# Design review: a minibinder against ribosomal silencing factor RsfS

Target, RsfS from Clostridia: MEINHEKATILANDIQKALDDKKGIDISIISVGRQTVLADYFVLANGTSSTHIKALTDEVEKQLNEKHGILPSRVEGISGRNWVLMDYGSVVVHIFTKEARDFYKLDRLWAESGISHIKTNEQEA

Starting binder: GLLNMIKALFYMLLIPKDMSLKTARKKYEIVRDLVYAMDDDDDDEDDDDDAAEEDLKSILKWALSKLESYIEKLEAQ

The two are predicted to dock like this:
Amino acid sequence: MEINHEKATILANDIQKALDDKKGIDISIISVGRQTVLADYFVLANGTSSTHIKALTDEVEKQLNEKHGILPSRVEGISGRNWVLMDYGSVVVHIFTKEARDFYKLDRLWAESGISHIKTNEQEA
Amino acid sequence: GLLNMIKALFYMLLIPKDMSLKTARKKYEIVRDLVYAMDDDDDDEDDDDDAAEEDLKSILKWALSKLESYIEKLEAQ
Repeated sequence: MEINHEKATILANDIQKALDDKKGIDISIISVGRQTVLADYFVLANGTSSTHIKALTDEVEKQLNEKHGILPSRVEGISGRNWVLMDYGSVVVHIFTKEARDFYKLDRLWAESGISHIKTNEQEA
Repeated sequence: GLLNMIKALFYMLLIPKDMSLKTARKKYEIVRDLVYAMDDDDDDEDDDDDAAEEDLKSILKWALSKLESYIEKLEAQ
């Protein structure tokens, strides 16, 4: 029997390694499974240019295919390369320009426990 | 503007697993309406933000697909 949550953790770590191997900047793994149905983990990184973001994207695809024989089910944002999203099911990769990451602030938003939980600070009425 | 809509949309994509089916359907409809507005718009003649808008459209369509799949799972229970 295989544990899907443990597999998601392994994937997130392998994605971090692939991004690091291609000099991804400010790589973060965020556990989001209690806050959203979109994934168990988000992995965030910056690229310095459109070309660097493509190289990061290609390296993640290459290493995960070689190591696990998997391909992303969806890859979005390739045309603009300001924000590329790679959907591996339980793990979703976000690769940004620095400007886009500062603008969207996803790591700050999703690192908190969600708006209703964090913003109330106390018990609801 | 478009930036305020994007920020509001990101807050709506926080879809906790304990969210009710009714709330999930409401969020789906709101996101879908925003995506429709981006696809069917006079803004096609102004392409200053085309690259960023294309990325955002792509990602919003991805989020709709994920939310739709989640709603289907809830309905199947």

The site on RsfS combined a hydrophobic helical patch (Phe103, Tyr104, Leu106, Leu109, Trp110), a sheet face (Arg74, Glu76, Trp83, Leu85, Asp87, Val92) and a loop (Val37, Leu38, Asp40). The 77-residue binder set helix 1 against the patch, the following loop against the target loop, and helix 3 across the sheet. All structures and binding effects described here were predicted by computation, not measured.

## Step 1: I6V+S58W+K66R

I6V+S58W+K66R was expected to reduce affinity relative to the starting design. Binder Ile6 had contacted target Tyr104, Ser58 had hydrogen-bonded to target Glu76, and Lys66 had formed a salt bridge with target Asp87. The mutant could not be placed reliably, so the fate of these contacts was unknown.

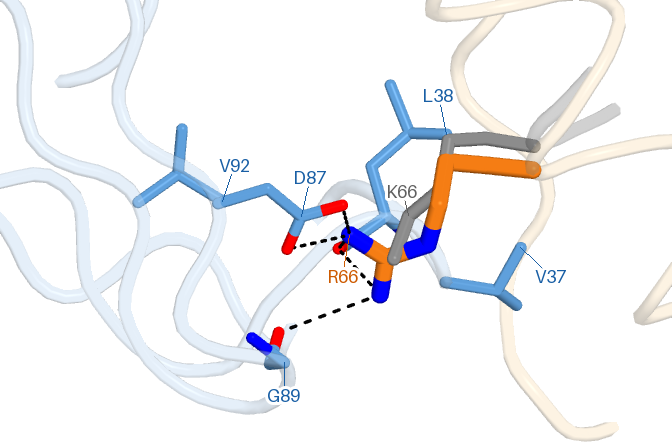
K66R, with the old side chain gray, the new one orange, and target Val37, Leu38 and Asp87 blue. Dashes in these pictures mark polar contacts in a single prediction; the text counts only contacts that most of the models share.

## Step 2: I6V+L14Y+D55E+I59T

A large reduction in affinity was predicted for I6V+L14Y+D55E+I59T. Binder Asp55 had hydrogen-bonded to the target backbone from Gly80 to Trp83, while Ile59 lay against target Trp83 and Leu85. Polar threonine may have suited that hydrophobic surface poorly, but no dependable complex emerged to show it.

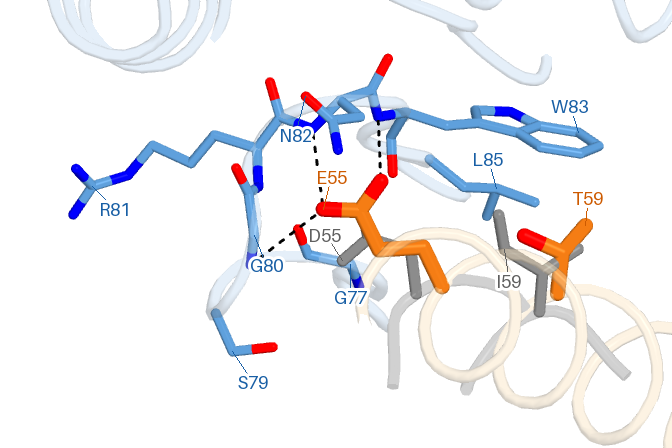
D55E+I59T near target Gly80, Asn82, Trp83 and Leu85.

## Step 3: F10Y+A51L+I59A+K66R

F10Y+A51L+I59A+K66R was expected to reduce affinity sharply, and the starting design remained the current lead. The binding mode was uncertain. Alanine may have been too small to replace binder Ile59 against target Trp83 and Leu85, though that mutation was not isolated.

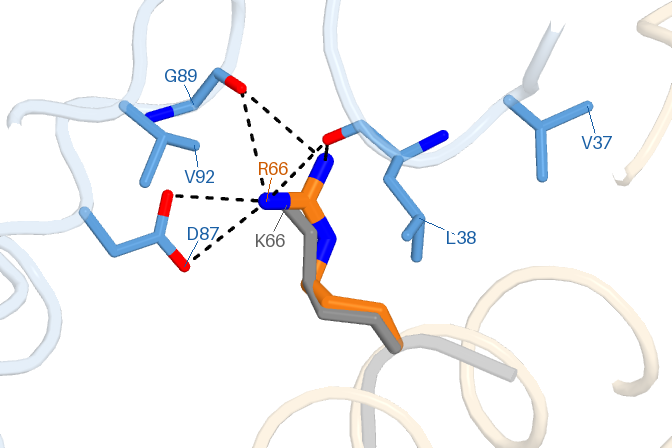
K66R beside target Leu38, Asp87 and Gly89.

## Step 4: F10Y+K17R+T23E+I59V

F10Y+K17R+T23E+I59V was expected to enhance affinity and became the current lead. Binder Phe10 had contacted target Trp83, Tyr104 and Leu106; Tyr10, with its added hydroxyl, instead hydrogen-bonded to the target's Tyr104 backbone and touched Leu109. Binder Arg17 preserved lysine's contact with target Val37 and salt bridge to Asp40, adding a hydrogen bond to the Gly33 backbone.

Binder Val59 still covered target Trp83 and Leu85, and position 23 stayed off the interface. The new hydrogen bonds plausibly helped, but no single mutation could be credited.

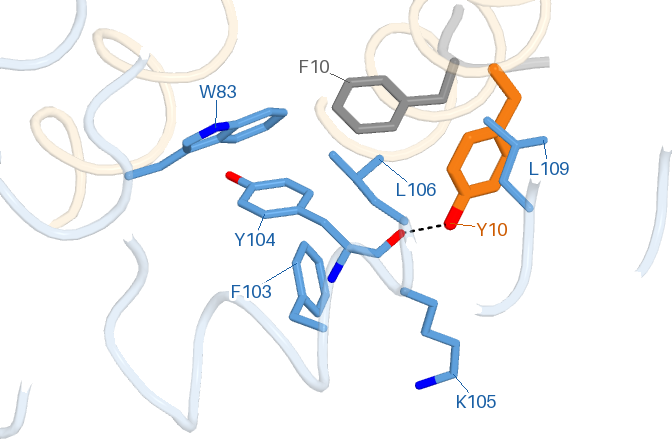
F10Y among target Trp83, Tyr104, Leu106 and Leu109.

## Step 5: L14V+M38I+L56M

Lower affinity than the current lead's was expected from L14V+M38I+L56M. Binder Val14 kept leucine's contact with target Trp110, Met56 reached target Trp83 as well as Tyr104, and binder position 38 made no lasting contact. These local changes did not explain the result, although elsewhere binder Ser65 lost its hydrogen bond to target Arg74.

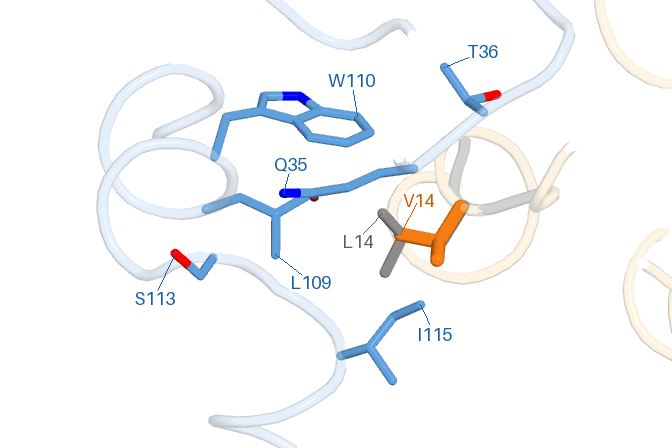
L14V near target Gln35, Leu109 and Trp110.

## Step 6: M12G+P16R+D55R+S58V

M12G+P16R+D55R+S58V was expected to reduce affinity greatly, and the binder's placement became unreliable. Binder Asp55 had hydrogen-bonded to the target's Asn82 backbone, and Ser58 had touched target Glu76. A long, positive arginine at 55 or a helix-loosening glycine at 12 could have been responsible.

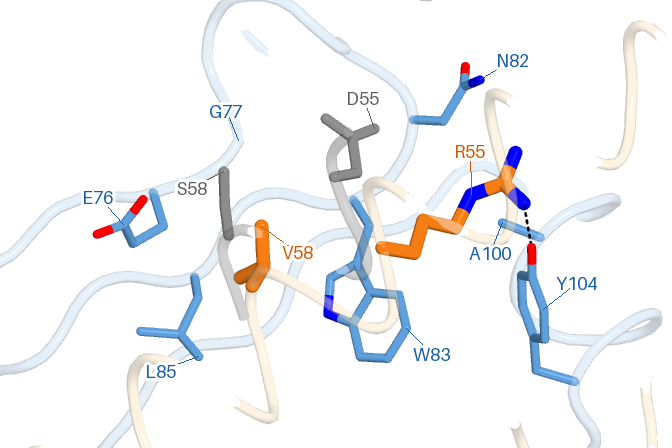
D55R+S58V beside target Glu76, Asn82 and Trp83.

## Step 7: I15L+P16F+L56V+Y70R

Predicted affinity fell steeply with I15L+P16F+L56V+Y70R. Binder Ile15 had hydrogen-bonded through its backbone to target Thr36 and Val37, and binder Tyr70 had rested against that valine. Several changes around the target loop may have upset this pairing, though the new geometry was unresolved.

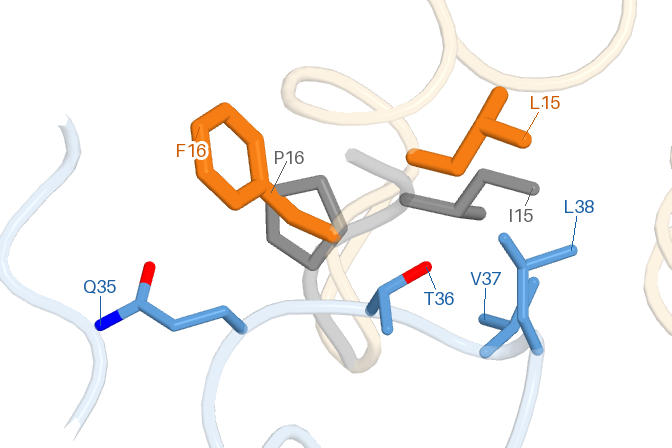
I15L+P16F along target Gln35, Thr36, Val37 and Leu38.

## Step 8: M12V+D55E+V59L+W62L

M12V+D55E+V59L+W62L was expected to reduce affinity severely and yielded no trustworthy complex. Binder Trp62 had spanned target Leu38, Arg74, Glu76, Leu85 and Val92 while hydrogen-bonding to Asp87. Leucine has neither the broad ring nor its hydrogen-bond donor, making W62L a likely but unproven cause.

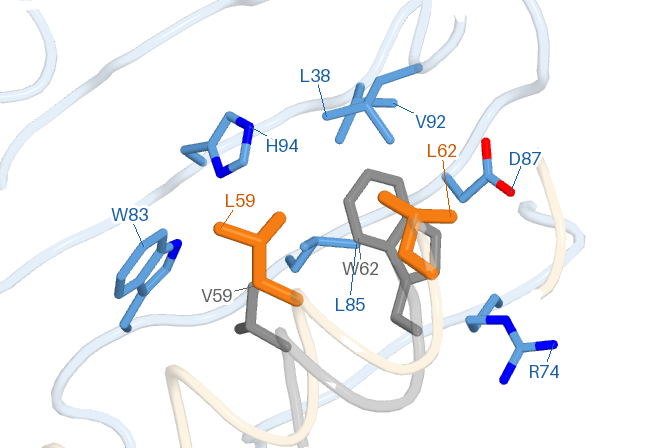
W62L+V59L against target Leu38, Trp83, Leu85 and Asp87.

## Step 9: I6F+Y10M+L13M

For I6F+Y10M+L13M, the expectation was reduced affinity. Binder Met10 still touched target Leu109 but lost tyrosine's hydrogen bond to the Tyr104 backbone, a plausible cost. Binder position 6 shifted from target Phe103 to Tyr104, and position 13 exchanged target Leu38 for Leu106. Binder Ile15 also lost its hold on target Thr36 and Leu38.

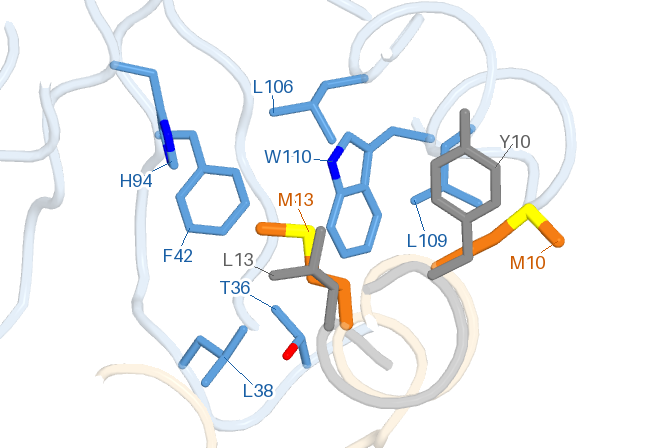
L13M+Y10M among target Phe42, Leu106, Leu109 and Trp110.

## Step 10: L13V+L14N+D55G+S58R

L13V+L14N+D55G+S58R was expected to reduce affinity. Binder Leu13 had engaged target Thr36, Leu38, Phe42, Leu109 and Trp110, whereas the shorter valine kept only Trp110. Binder Asn14 lost leucine's contact with that tryptophan, and Gly55 and Arg58 merely grazed the target. Thinner coverage of the hydrophobic patch probably contributed.

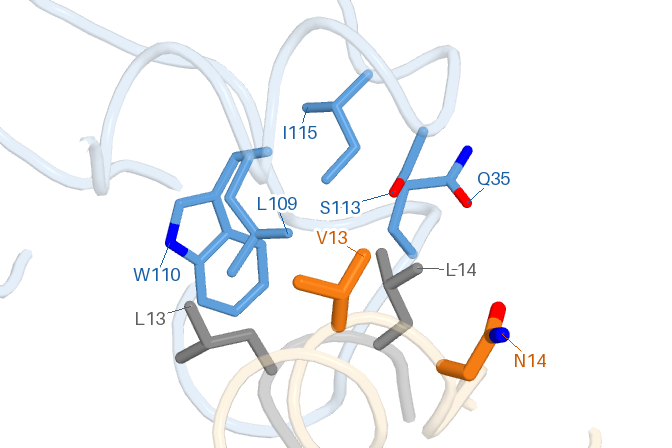
L13V+L14N near target Gln35, Leu109 and Trp110, with the old binder overlaid on the new pose.

## Step 11: A24Y+L56M+S58I

Enhanced affinity was expected from A24Y+L56M+S58I, which became the current lead. Binder Tyr24 brushed target Val37, where alanine had made no stable contact. Binder Met56 and Ile58 kept their respective target partners, Tyr104 and Glu76. Elsewhere, binder Leu9 reached target Tyr104, Ala63 met target Leu38, and Arg17 hydrogen-bonded to the target's Thr36 backbone, suggesting a closer overall fit.

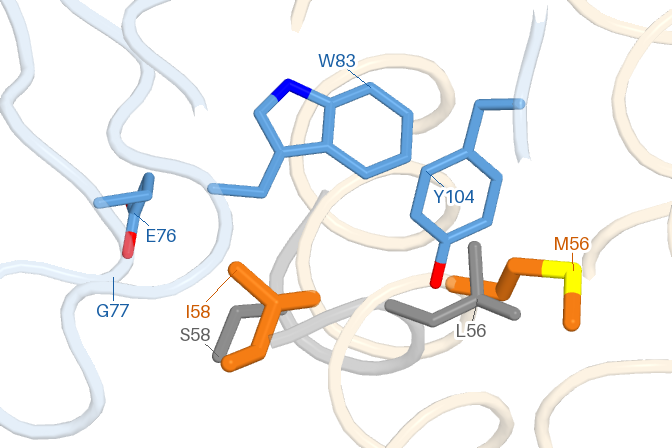
S58I+L56M beside target Glu76, Trp83 and Tyr104.

## Step 12: L2I+L13Y+R17E+I58N

L2I+L13Y+R17E+I58N was expected to reduce affinity by a wide margin. Binder Glu17 lost the salt bridge to target Asp40, which it might instead repel, and the hydrogen bonds to target Gly33 and Thr36. The binder's bulkier Tyr13 traded target Thr36 and Leu109 for Leu38 and Phe42, while neighbouring Leu14 came away from target Leu109 and Trp110.

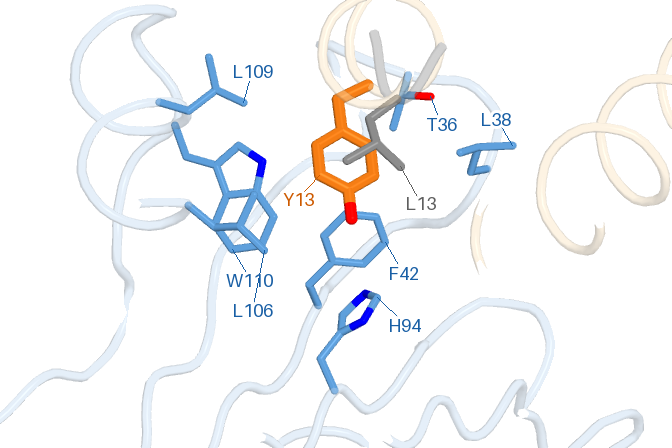
L13Y among target Leu38, Phe42, Leu109 and Trp110.

## Step 13: L14V+K26E+D43E+M56I

L14V+K26E+D43E+M56I was expected to enhance affinity and was carried forward as the current lead. Binder Val14 retained target Leu109 and Trp110, Ile56 retained target Tyr104, and binder positions 26 and 43 remained outside the interface. The contacts therefore did not explain the gain. L14V had also appeared in the unfavorable step 5, so the accompanying mutations or background apparently mattered.

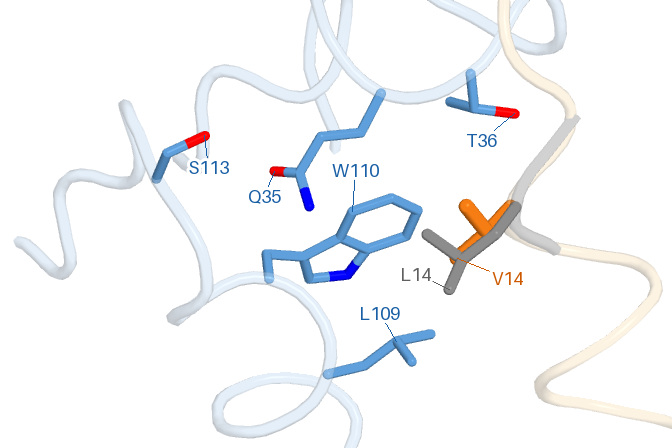
L14V beside target Thr36, Leu109 and Trp110.

## Step 14: R17T+I56V+I58L

A reduction in affinity was predicted for R17T+I56V+I58L. Short, neutral Thr17 on the binder still touched target Val37 but gave up the Asp40 salt bridge and the Gly33 and Thr36 hydrogen bonds, probably the main cost. Binder Val56 stayed against target Tyr104, while Leu58 only skimmed target Glu76 and Gly77.

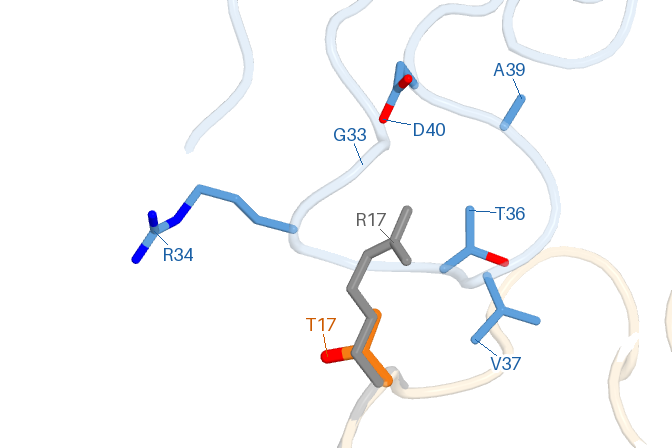
R17T near target Gly33, Thr36, Val37 and Asp40.

## Step 15: L2Y+L13Q+I15V

L2Y+L13Q+I15V was expected to reduce affinity substantially. Binder Gln13 gained a hydrogen bond to target Trp110 but lost Thr36, Leu106 and Leu109. Binder Val15 lost target Thr36 and Leu38, while Tyr2 kept target Phe103. The new polar bond apparently could not offset the missing hydrophobic contacts and the loss of binder Tyr10's bond to target Tyr104.

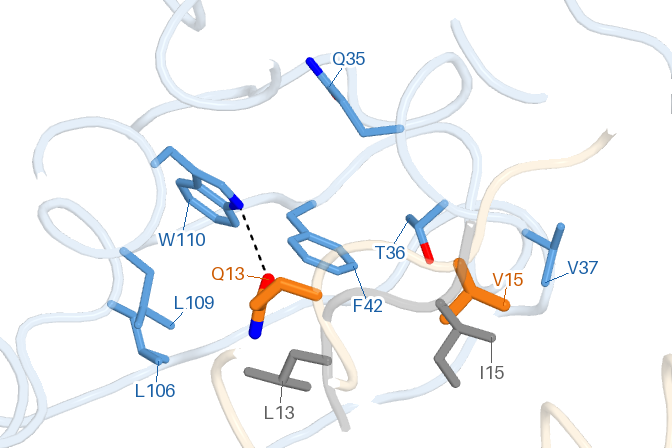
L13Q+I15V among target Thr36, Val37, Leu109 and Trp110.

## Step 16: L3Q+M19L+A52L

With L3Q+M19L+A52L, affinity was expected to drop. Binder Leu52 preserved alanine's backbone hydrogen bond to target Tyr104 and added packing against Phe103 and Tyr104; binder positions 3 and 19 had no stable contacts. Binder Leu13, however, exchanged target Trp110 for Phe42, so extra bulk at 52 may have shifted the binder.

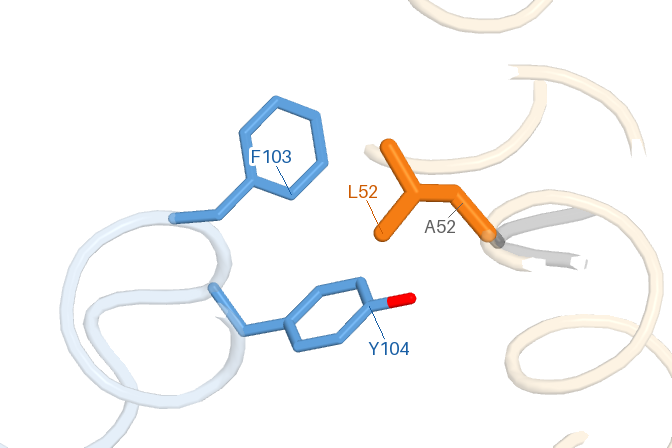
A52L against target Phe103 and Tyr104.

## The final design

The best design came from step 13: GLLNMIKALYYMLVIPRDMSLKEYREKYEIVRDLVYAMDDDDEDEDDDDDAAEEDIKIVLKWALSKLESYIEKLEAQ

It carried F10Y+L14V+K17R+T23E+A24Y+K26E+D43E+L56I+S58I+I59V. Together these mutations were expected to enhance affinity greatly over the start, and the interface was modelled with confidence.

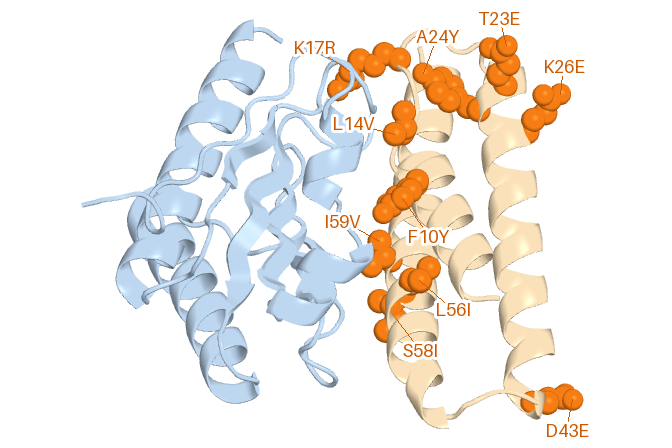
The final complex, with the target pale blue, the binder pale orange and side chains that differ from the start as orange spheres.

## What RsfS wanted from a binder

At the helical patch, the predictions favored binder Tyr10, hydrogen-bonded to the target's Tyr104 backbone, with Leu13 and an aliphatic residue at 14 covering target Leu109 and Trp110. At the target loop, they favored binder Ile15 for backbone pairing and hydrophobic contact, and Arg17 for reaching both target Asp40 and the nearby backbone.

Across the sheet, every lead kept binder Trp62 and Lys66 near target Asp87, Asp55 near target Trp83, and isoleucine or valine at 59. A hydrophobic residue at binder position 56 suited target Tyr104.

The predictions disfavored sets that made binder positions 13, 14 or 59 polar, put an aromatic ring at 13 or 14, removed the positive charge at 17, or replaced Ile15, Asp55 or Trp62. Because mutations always came in groups, each of these preferences remained an inference.